# An antibody against the Ras-associating domain of Grb14

Our target is the Ras-associating domain of bovine growth factor receptor-bound protein 14, a signalling adaptor. The site centres on a helix, flanked by a strand and by a loop bearing histidines and aspartates. These structures and outcomes are all predictions, with no measured affinity behind them.

The target sequence: KKQVIKVYSEDETSRALEVPSDITARDVCQLLILKNHYIDDHSWTLFEHLPHVGLERTIEDHELVIEVLSNWGMEEENKLYFRKNYA

The starting antibody Fv: VH: QVQLQESGPGLVAPSQSLSITCTVSGFSLTNINVNWVRQPPGKGLEWLGMIRYDGSTAYNSALKSRLSISKDNSKSQVFLKMNSLHTDDTARYYCARDVRGVLVYWGQGTTLTVSS VL: DIVLTQSPASLSASVGETVTITCRASGNIGRYLAWYQQKQGKSPQLLVYSASYLLDGVPSRFSGSGSGTQYSLKINSLQPEDFGSYYCQHYASNVLTFGGGTKLEIK

Modelled complex:
């Protein structure tokens, strides 16, 4: 069964994606790189941003994105970002 | 635009060693993974191995003892070396860049014939 | 290493028919499966990634499905340009493998 997720870019624009419940962060990164025709320099990562606790966390490749979102509860300001991580 | 181009010796005798070069344009080799795939005449695709952006490698388990993949980042070249060639190694050899595991950009391939 | 078993190895079909090619994995590979088309004398071309997503420019008559260990590529209403060979490939581990291929020929 598919769900819609919203993913933000660094410039705060967003894209809605229809994804299956078993999609991993690795899948989402691959999907976004291919759909946007980005050059994958391996810095592109998916983050969760939880402003109410001041947390920005890289979502690891194996994690199910729908499970991450299910842990957000009703907090309106939580967002998924797809950005370069210059670490 | 992405471009990969293979070059090799064309014809090699059995028991000799092979070196095929993949020349890459449009990307820095420090940012991409490059894969080697071969295809014997009339047969299917066989993944040989890869070298990653950070220089680490992975190899097809069945061929691992005979394969070595290396690169020269400054020359934008990736090298496939294979020892102890057999006539069964006759194939078209491709290099390809992956995007998180799928092979999106392929070279044209170069034919290697292993024959006396 | 995970082994991919494709079936059938060859298939004859007429233009306009619907065909399905299957790929079975020897272990769970989740969604990490791709499908490629190779026309005679050409390099392989990616069609499907992450089990079910079409690469931009691939006609919608192609569809991928499956999860876990069982995957399918379906081609609705075959066109003359669809004849060729098809390969599945997993990327669930550091070692990538291809299925044995399916040759799709005009009947």
């Amino acid at each position: 069964k598919k769900q819609v997720i919203k993913v933000y870019s660094e410039d705060e624009t967003s894209r809605a994606l229809e994804v299956p419940s078993d999609i991993t962060a690795r899948d989402v990164c691959q999907l976004l790189i291919l759909k946007n025709h980005y050059i994958d320099d391996h810095s592109w990562t998916l983050f969760e941003h939880l402003p109410h606790v001041g947390l920005e966390r890289t979502i690891e490749d194996h994690e199910l994105v729908i499970e991450v979102l299910s842990n957000w509860g009703m907090e309106e300001e939580n967002k998924l970002y797809f950005r370069k991580n210059y670490a | 635009q992405v471009q990969l181009q293979e070059s090799g010796p064309g014809l090699v005798a059995p028991s000799q060693s092979l070196s095929i070069t993949c020349t890459v344009s449009g990307f820095s080799l420090t940012n991409i993974n490059v894969n080697w795939v071969r295809q014997p005449p009339g047969k299917g695709l066989e993944w040989l191995g890869m070298i990653r952006y950070d220089g680490s490698t992975a190899y097809n388990s069945a061929l691992k003892s005979r394969l070595s993949i290396s690169k020269d980042n400054s020359k934008s070249q990736v090298f496939l070396k294979m020892n102890s060639l057999h006539t069964d190694d006759t194939a078209r050899y491709y290099c390809a860049r992956d995007v998180r595991g799928v092979l999106v950009y392929w070279g044209q391939g170069t034919t290697l014939t292993v024959s006396s | 290493d995970i082994v991919l078993t494709q079936s059938p190895a060859s298939l004859s079909a007429s233009v306009g028919e619907t065909v399905t090619i299957t790929c079975r994995a020897s272990g769970n590979i989740g969604r990490y499966l791709a499908w490629y088309q190779q026309k005679q004398g050409k390099s392989p071309q990616l069609l499907v990634y992450s089990a079910s997503y079409l690469l931009d420019g691939v006609p919608s008559r192609f569809s991928g499905s499956g999860s876990g260990t069982q995957y399918s590529l379906k081609i609705n209403s075959l066109q003359p340009e669809d004849f060729g060979s098809y390969y599945c490939q997993h990327y669930a581990s550091n070692v990538l493998t291809f299925g044995g291929g399916t040759k799709l020929e005009i009947k």

Numbering is sequential along each chain. Antibody residues are marked heavy-chain or light-chain, and unmarked residues are the target's. Each step is compared with the baseline, the best design so far.

## The light chain along the helix

We begin with heavy-chain Arg97 to Ala and light-chain Ser50 to Phe. The arginine grazes Ile39 and Asp40, while the serine hydrogen-bonds to Asp27. Binding probably improves, and this pair becomes the baseline. The alanine makes no lasting contact, but the phenylalanine lies against Pro20, Ile23 and Asp27. Covering that partly nonpolar patch may outweigh the lost hydrogen bond, though either substitution could contribute.

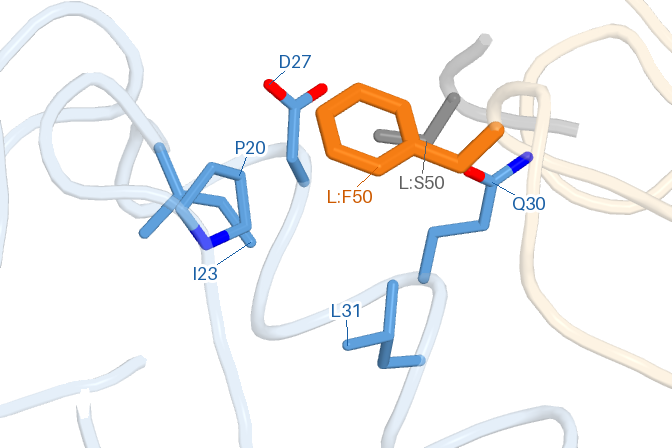
Light-chain Ser50 to Phe near Pro20, Ile23 and Asp27, with the old side chain gray, the new one orange and target residues blue. In every panel, a dashed line is a polar contact in that particular model; some don't hold up in repeat predictions, and the text doesn't count them.

Next come heavy-chain Val104 to Ile and light-chain Tyr49 to Gly. The valine brushes Leu34, and the tyrosine rests on Leu31 and Leu34. One would expect this variant to bind far more weakly than the baseline. The isoleucine reaches Leu34, but glycine offers no side chain, probably leaving the leucines poorly covered.

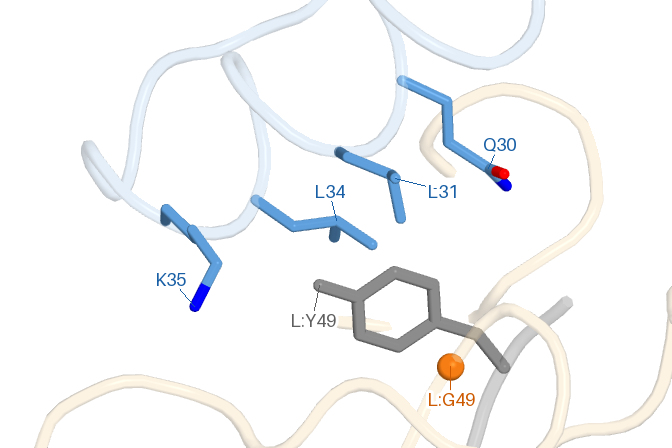
Light-chain Tyr49 to Gly beside Leu31 and Leu34.

Now we pair light-chain Tyr49 to Glu with heavy-chain Phe27 to Met, whose original ring contacts Ile39. This variant is predicted to perform far worse. No reliable binding arrangement emerges, so we have no contacts to interpret, although a charge would plausibly suit the leucines badly.

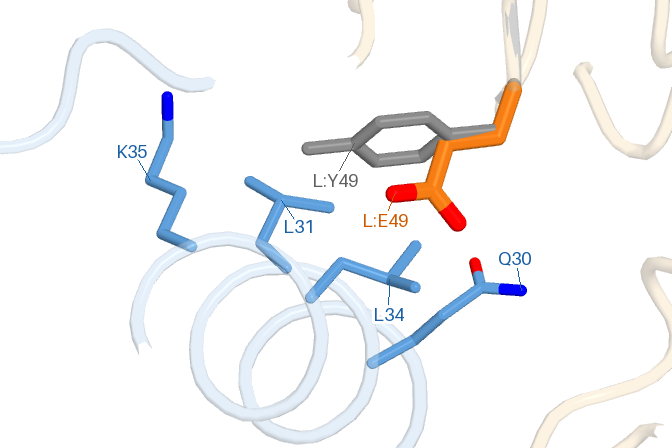
Light-chain Tyr49 to Glu, overlaid on the earlier design's pose near Leu31 and Leu34.

This step combines light-chain Arg31 to Asn with light-chain Phe50 back to Ser. The arginine touches Pro20 and forms a salt bridge with Asp22; the phenylalanine covers the neighbouring patch. Modelled binding is far weaker than the baseline's. The asparagine loses hold and the serine only skims Gln30, so both charge pairing and nonpolar cover disappear.

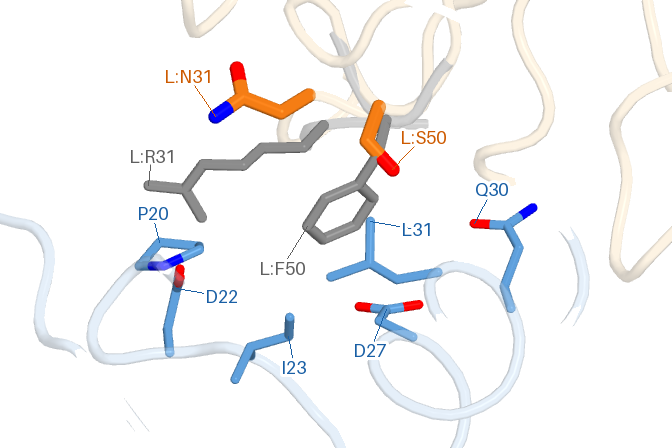
Light-chain Arg31 to Asn and Phe50 to Ser near Pro20, Asp22, Ile23 and Asp27.

We return to the rings on Ile39 and the leucines, with heavy-chain Phe27 to Met and light-chain Tyr49 to Met. The binder forms a far weaker predicted interaction. Both methionines keep their predecessors' partners, but light-chain Asp56 loses His37. Perhaps the tyrosine's flat, rigid shape matters beyond simply being greasy, though it has never been changed alone.

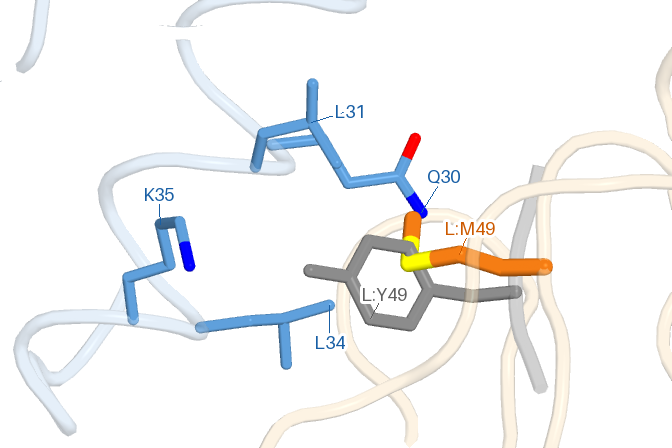
Light-chain Tyr49 to Met beside Gln30, Leu31 and Leu34.

## The second light-chain loop

Consider light-chain Ser52 to Asn and Tyr53 to Met. The serine just reaches Lys2, while the tyrosine leans on Leu31 and hydrogen-bonds to the Glu18 backbone. The result is a predicted loss of affinity. The asparagine finds no regular partner, and the methionine keeps Leu31 but lacks the hydroxyl for Glu18, which may contribute.

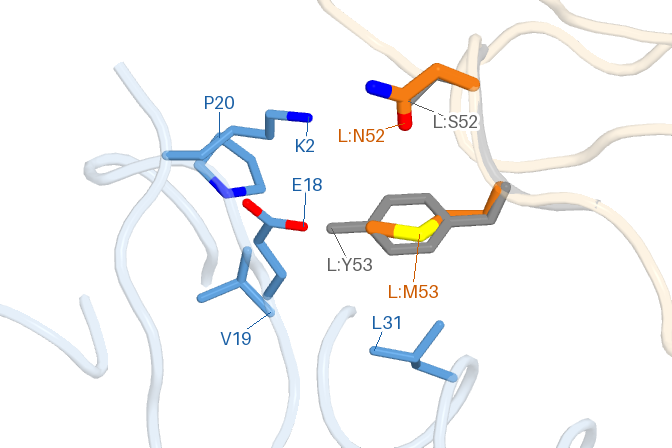
Light-chain Ser52 to Asn and Tyr53 to Met near Lys2, Glu18 and Leu31.

Then we try light-chain Phe50 to Leu, at the Pro20 and Ile23 patch, with light-chain Ser52 to Val, near Lys2. Binding probably stays about the same, and we keep the baseline. The valine remains peripheral. The leucine retains only Asp27, while light-chain Arg31 gains a salt bridge to that aspartate, possibly compensating.

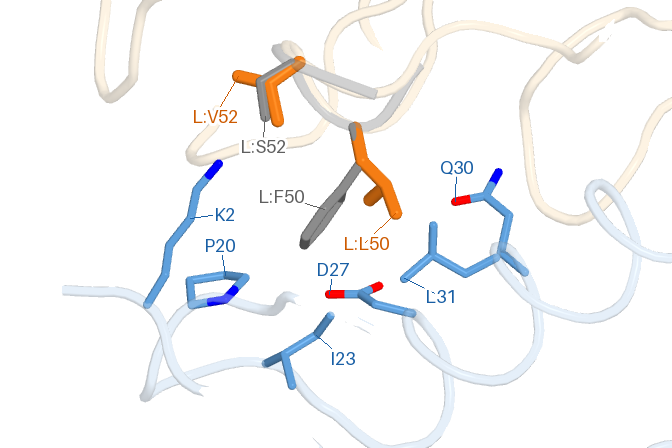
Light-chain Phe50 to Leu and Ser52 to Val near Lys2, Pro20, Ile23 and Asp27.

Here the substitutions are heavy-chain Tyr53 to Pro and light-chain Asp56 to Asn. The tyrosine sits against His42, and the aspartate hydrogen-bonds to His37. We would expect weaker binding. Both histidine contacts survive, and the asparagine adds a bond to the Lys35 backbone. However, heavy-chain Arg100 no longer nestles against Asp40, and heavy-chain Tyr105 leaves Ile39, so the cost may be indirect.

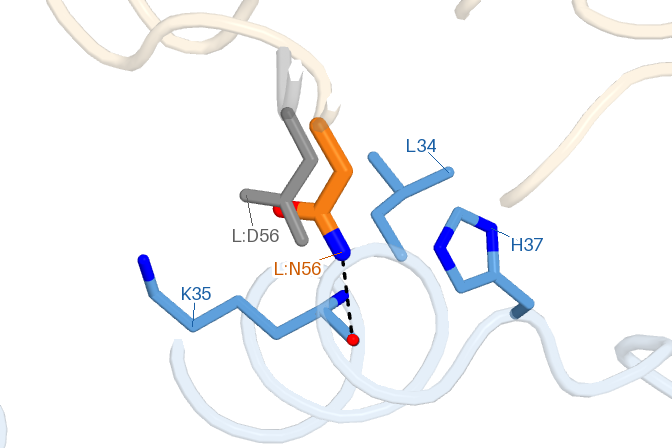
Light-chain Asp56 to Asn beside Lys35 and His37.

## The heavy-chain loops

Heavy-chain Val102 to Pro comes with light-chain Ser52 to Val. The original residues lightly touch the target, the valine at Gln30 and Leu34, the serine at Lys2. The variant performs far worse in the prediction, and its position on the target is uncertain. Since light-chain Val52 appeared earlier in a neutral pair, suspicion falls on the proline, which may distort the loop carrying heavy-chain Arg100.

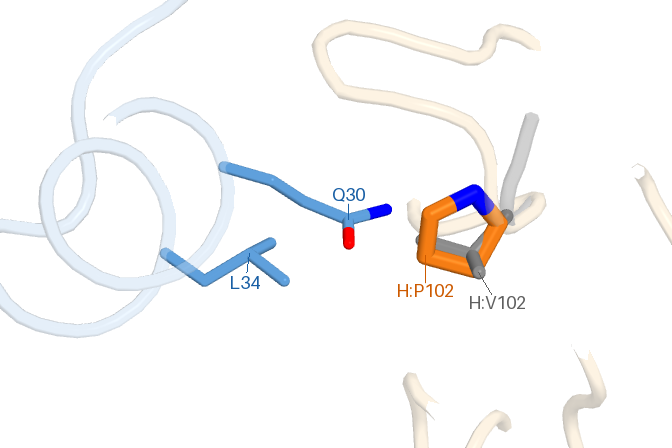
Heavy-chain Val102 to Pro, overlaid on the earlier design's pose near Gln30 and Leu34.

We move to heavy-chain Ile32 to Glu and Tyr53 to Leu. The isoleucine grazes Ile39 and His42, and the tyrosine meets His42. Computed binding is weaker than the baseline's. The leucine keeps His42, while the glutamate contacts Ile39 and bonds to the Asp40 backbone. Adding negative charge beside Asp40 and Asp41 may cost more than that bond returns.

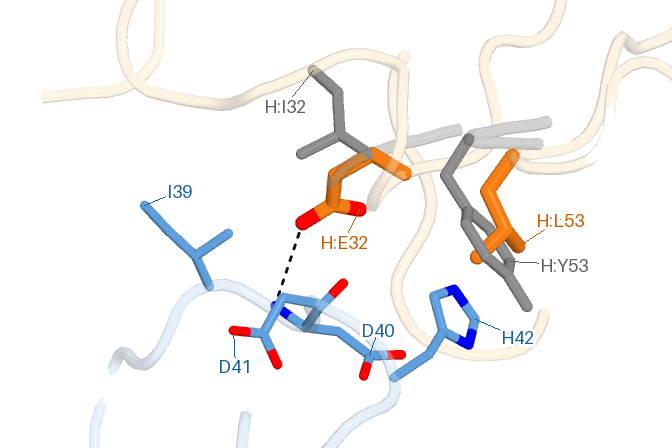
Heavy-chain Ile32 to Glu and Tyr53 to Leu along Ile39, Asp40, Asp41 and His42.

## Around the helix and its flanking loop

Now take light-chain Tyr32 to Lys and Tyr53 to Arg. The first tyrosine hydrogen-bonds to Asp27; the second engages Glu18 and Leu31. The modelled interaction is weaker. Yet the lysine forms a salt bridge with Asp27, and the arginine preserves both partners, so the contacts don't explain the decline.

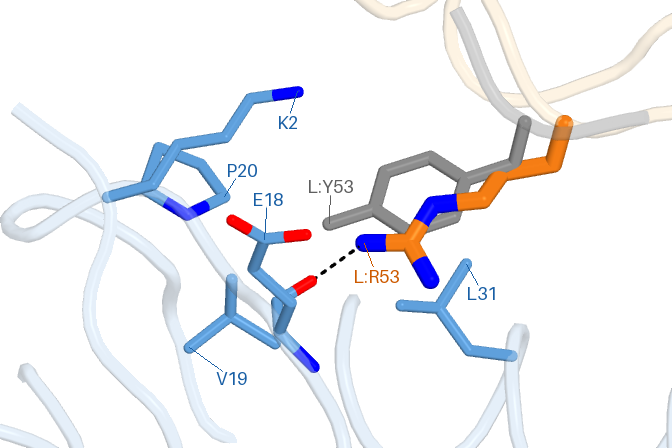
Light-chain Tyr53 to Arg near Glu18 and Leu31.

Next are heavy-chain Tyr105 to His and light-chain Asp56 to Phe, at residues contacting Ile39 and His37, respectively. This gives a predicted drop in affinity. The histidine fails to hold Ile39, and the phenylalanine touches His37 but cannot hydrogen-bond to it. Either loss could matter.

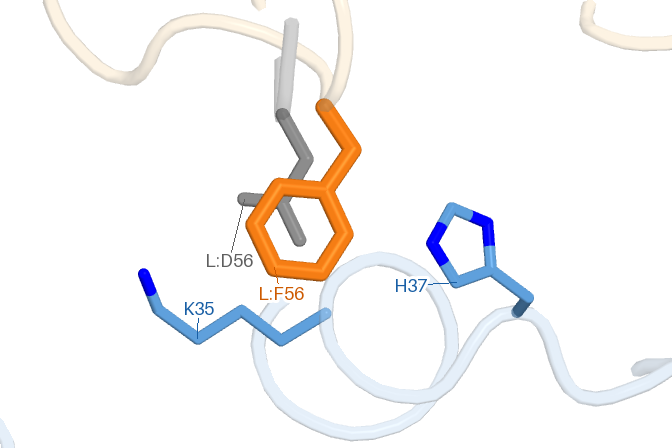
Light-chain Asp56 to Phe beside Lys35 and His37.

We then enlarge light-chain Phe50 to Tyr, over Pro20, Ile23 and Asp27, and light-chain Leu55 to Trp, at the edge of Leu34. Binding probably deteriorates. The tyrosine adds a hydrogen bond to Asp27, and the tryptophan reaches Leu34 and His37. But light-chain Tyr91 loses its bond to Gln30, suggesting that the bulk disturbs the fit.

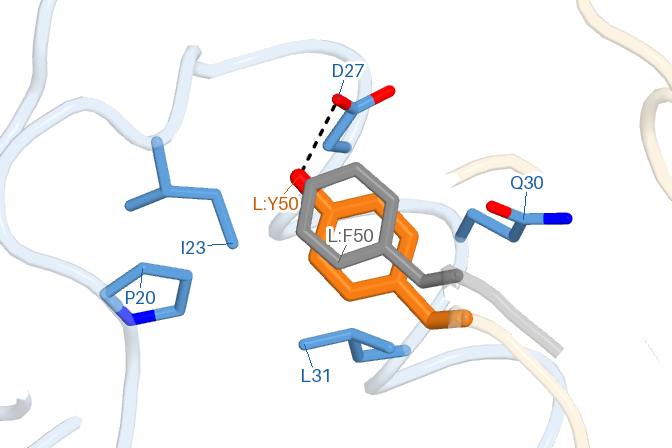
Light-chain Phe50 to Tyr near Pro20, Ile23, Asp27 and Leu31.

This step brings heavy-chain Phe27 to Val and light-chain Tyr32 to Arg. The phenylalanine contacts Ile39, and the tyrosine bonds to Asp27. One would expect tighter binding, and the variant becomes our baseline. The valine keeps Ile39, and the arginine forms a salt bridge with Asp27. Its guanidinium suits a carboxylate, but lysine also made this bridge in a pair that fared worse, so the bridge alone cannot take the credit.

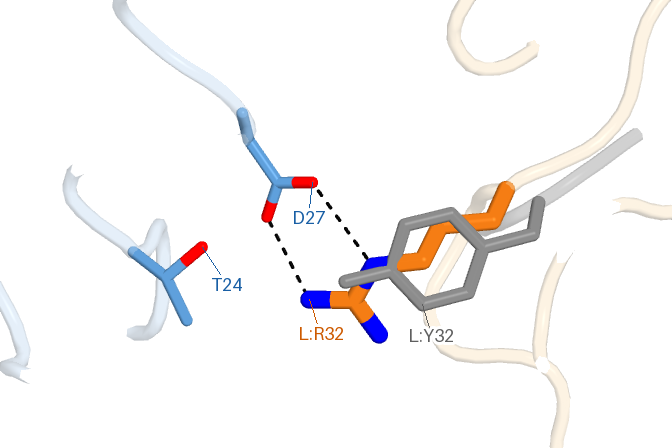
Light-chain Tyr32 to Arg beside Thr24 and Asp27.

From there we make heavy-chain Asn33 to Ala and light-chain Tyr91 to Gly. The asparagine brushes His42, while the tyrosine lies against Gln30 and hydrogen-bonds to it. The variant is predicted to perform worse. Neither replacement holds the target, and heavy-chain Asn31 loses its backbone bond to His42. Uncovering Gln30 is a plausible cost.

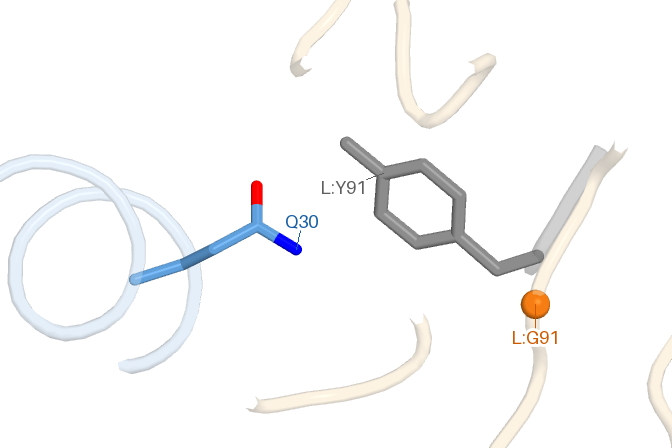
Light-chain Tyr91 to Gly beside Gln30.

Consider also heavy-chain Asn31 to Glu and light-chain Ser52 to His. The asparagine contacts Asp41 and bonds through its backbone to His42; the serine skims Lys2. Predicted binding is about on par with the baseline, which stays. The glutamate preserves those contacts but brings like charge near Asp41, perhaps offset by the histidine settling against Lys2.

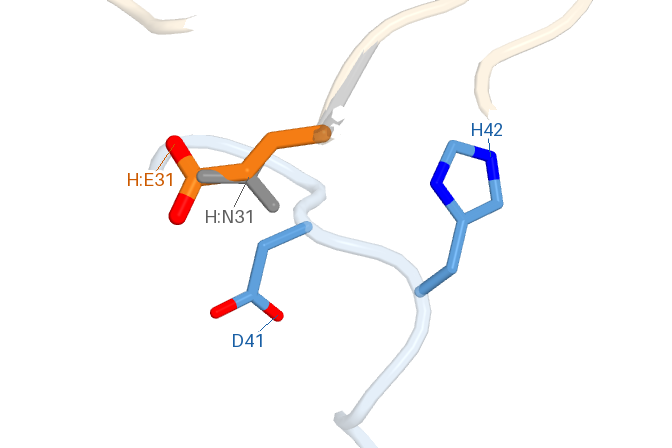
Heavy-chain Asn31 to Glu beside Asp41 and His42.

## The complete interface

The best design carries heavy-chain Phe27 to Val and Arg97 to Ala, with light-chain Tyr32 to Arg and Ser50 to Phe. It is predicted to bind far better than the start, with a confidently modelled interface.

Its sequence: VH: QVQLQESGPGLVAPSQSLSITCTVSGVSLTNINVNWVRQPPGKGLEWLGMIRYDGSTAYNSALKSRLSISKDNSKSQVFLKMNSLHTDDTARYYCAADVRGVLVYWGQGTTLTVSS VL: DIVLTQSPASLSASVGETVTITCRASGNIGRRLAWYQQKQGKSPQLLVYFASYLLDGVPSRFSGSGSGTQYSLKINSLQPEDFGSYYCQHYASNVLTFGGGTKLEIK

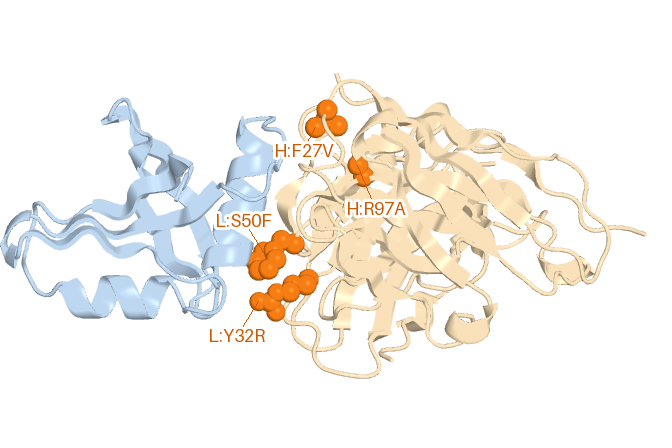
The final complex, with the target pale blue, the binder pale orange and side chains that differ from the start as orange spheres.

So what does this target want? Because substitutions came in pairs, individual preferences remain inferences. The predictions favor nonpolar cover on Leu31, Leu34, Pro20 and Ile23, from light-chain Tyr49 and Phe50, with leucine a possible alternative to the latter. They favor arginines facing the aspartates: light-chain Arg31 at Asp22, light-chain Arg32 at Asp27, and heavy-chain Arg100, which was never varied, at Asp40.

They also favor keeping light-chain Tyr53 for Glu18 and Leu31, light-chain Tyr91 for Gln30, light-chain Asp56 for His37 and heavy-chain Tyr53 for His42. A compact valine at heavy-chain position 27 appears sufficient for Ile39, and light-chain position 52 looks fairly permissive.

Above all, the predictions argue against replacing light-chain Tyr49, putting proline at heavy-chain position 102, or removing light-chain Arg31 and Phe50 together. Extra bulk along the helix and acid at heavy-chain position 32 also look unhelpful, even when they add contacts.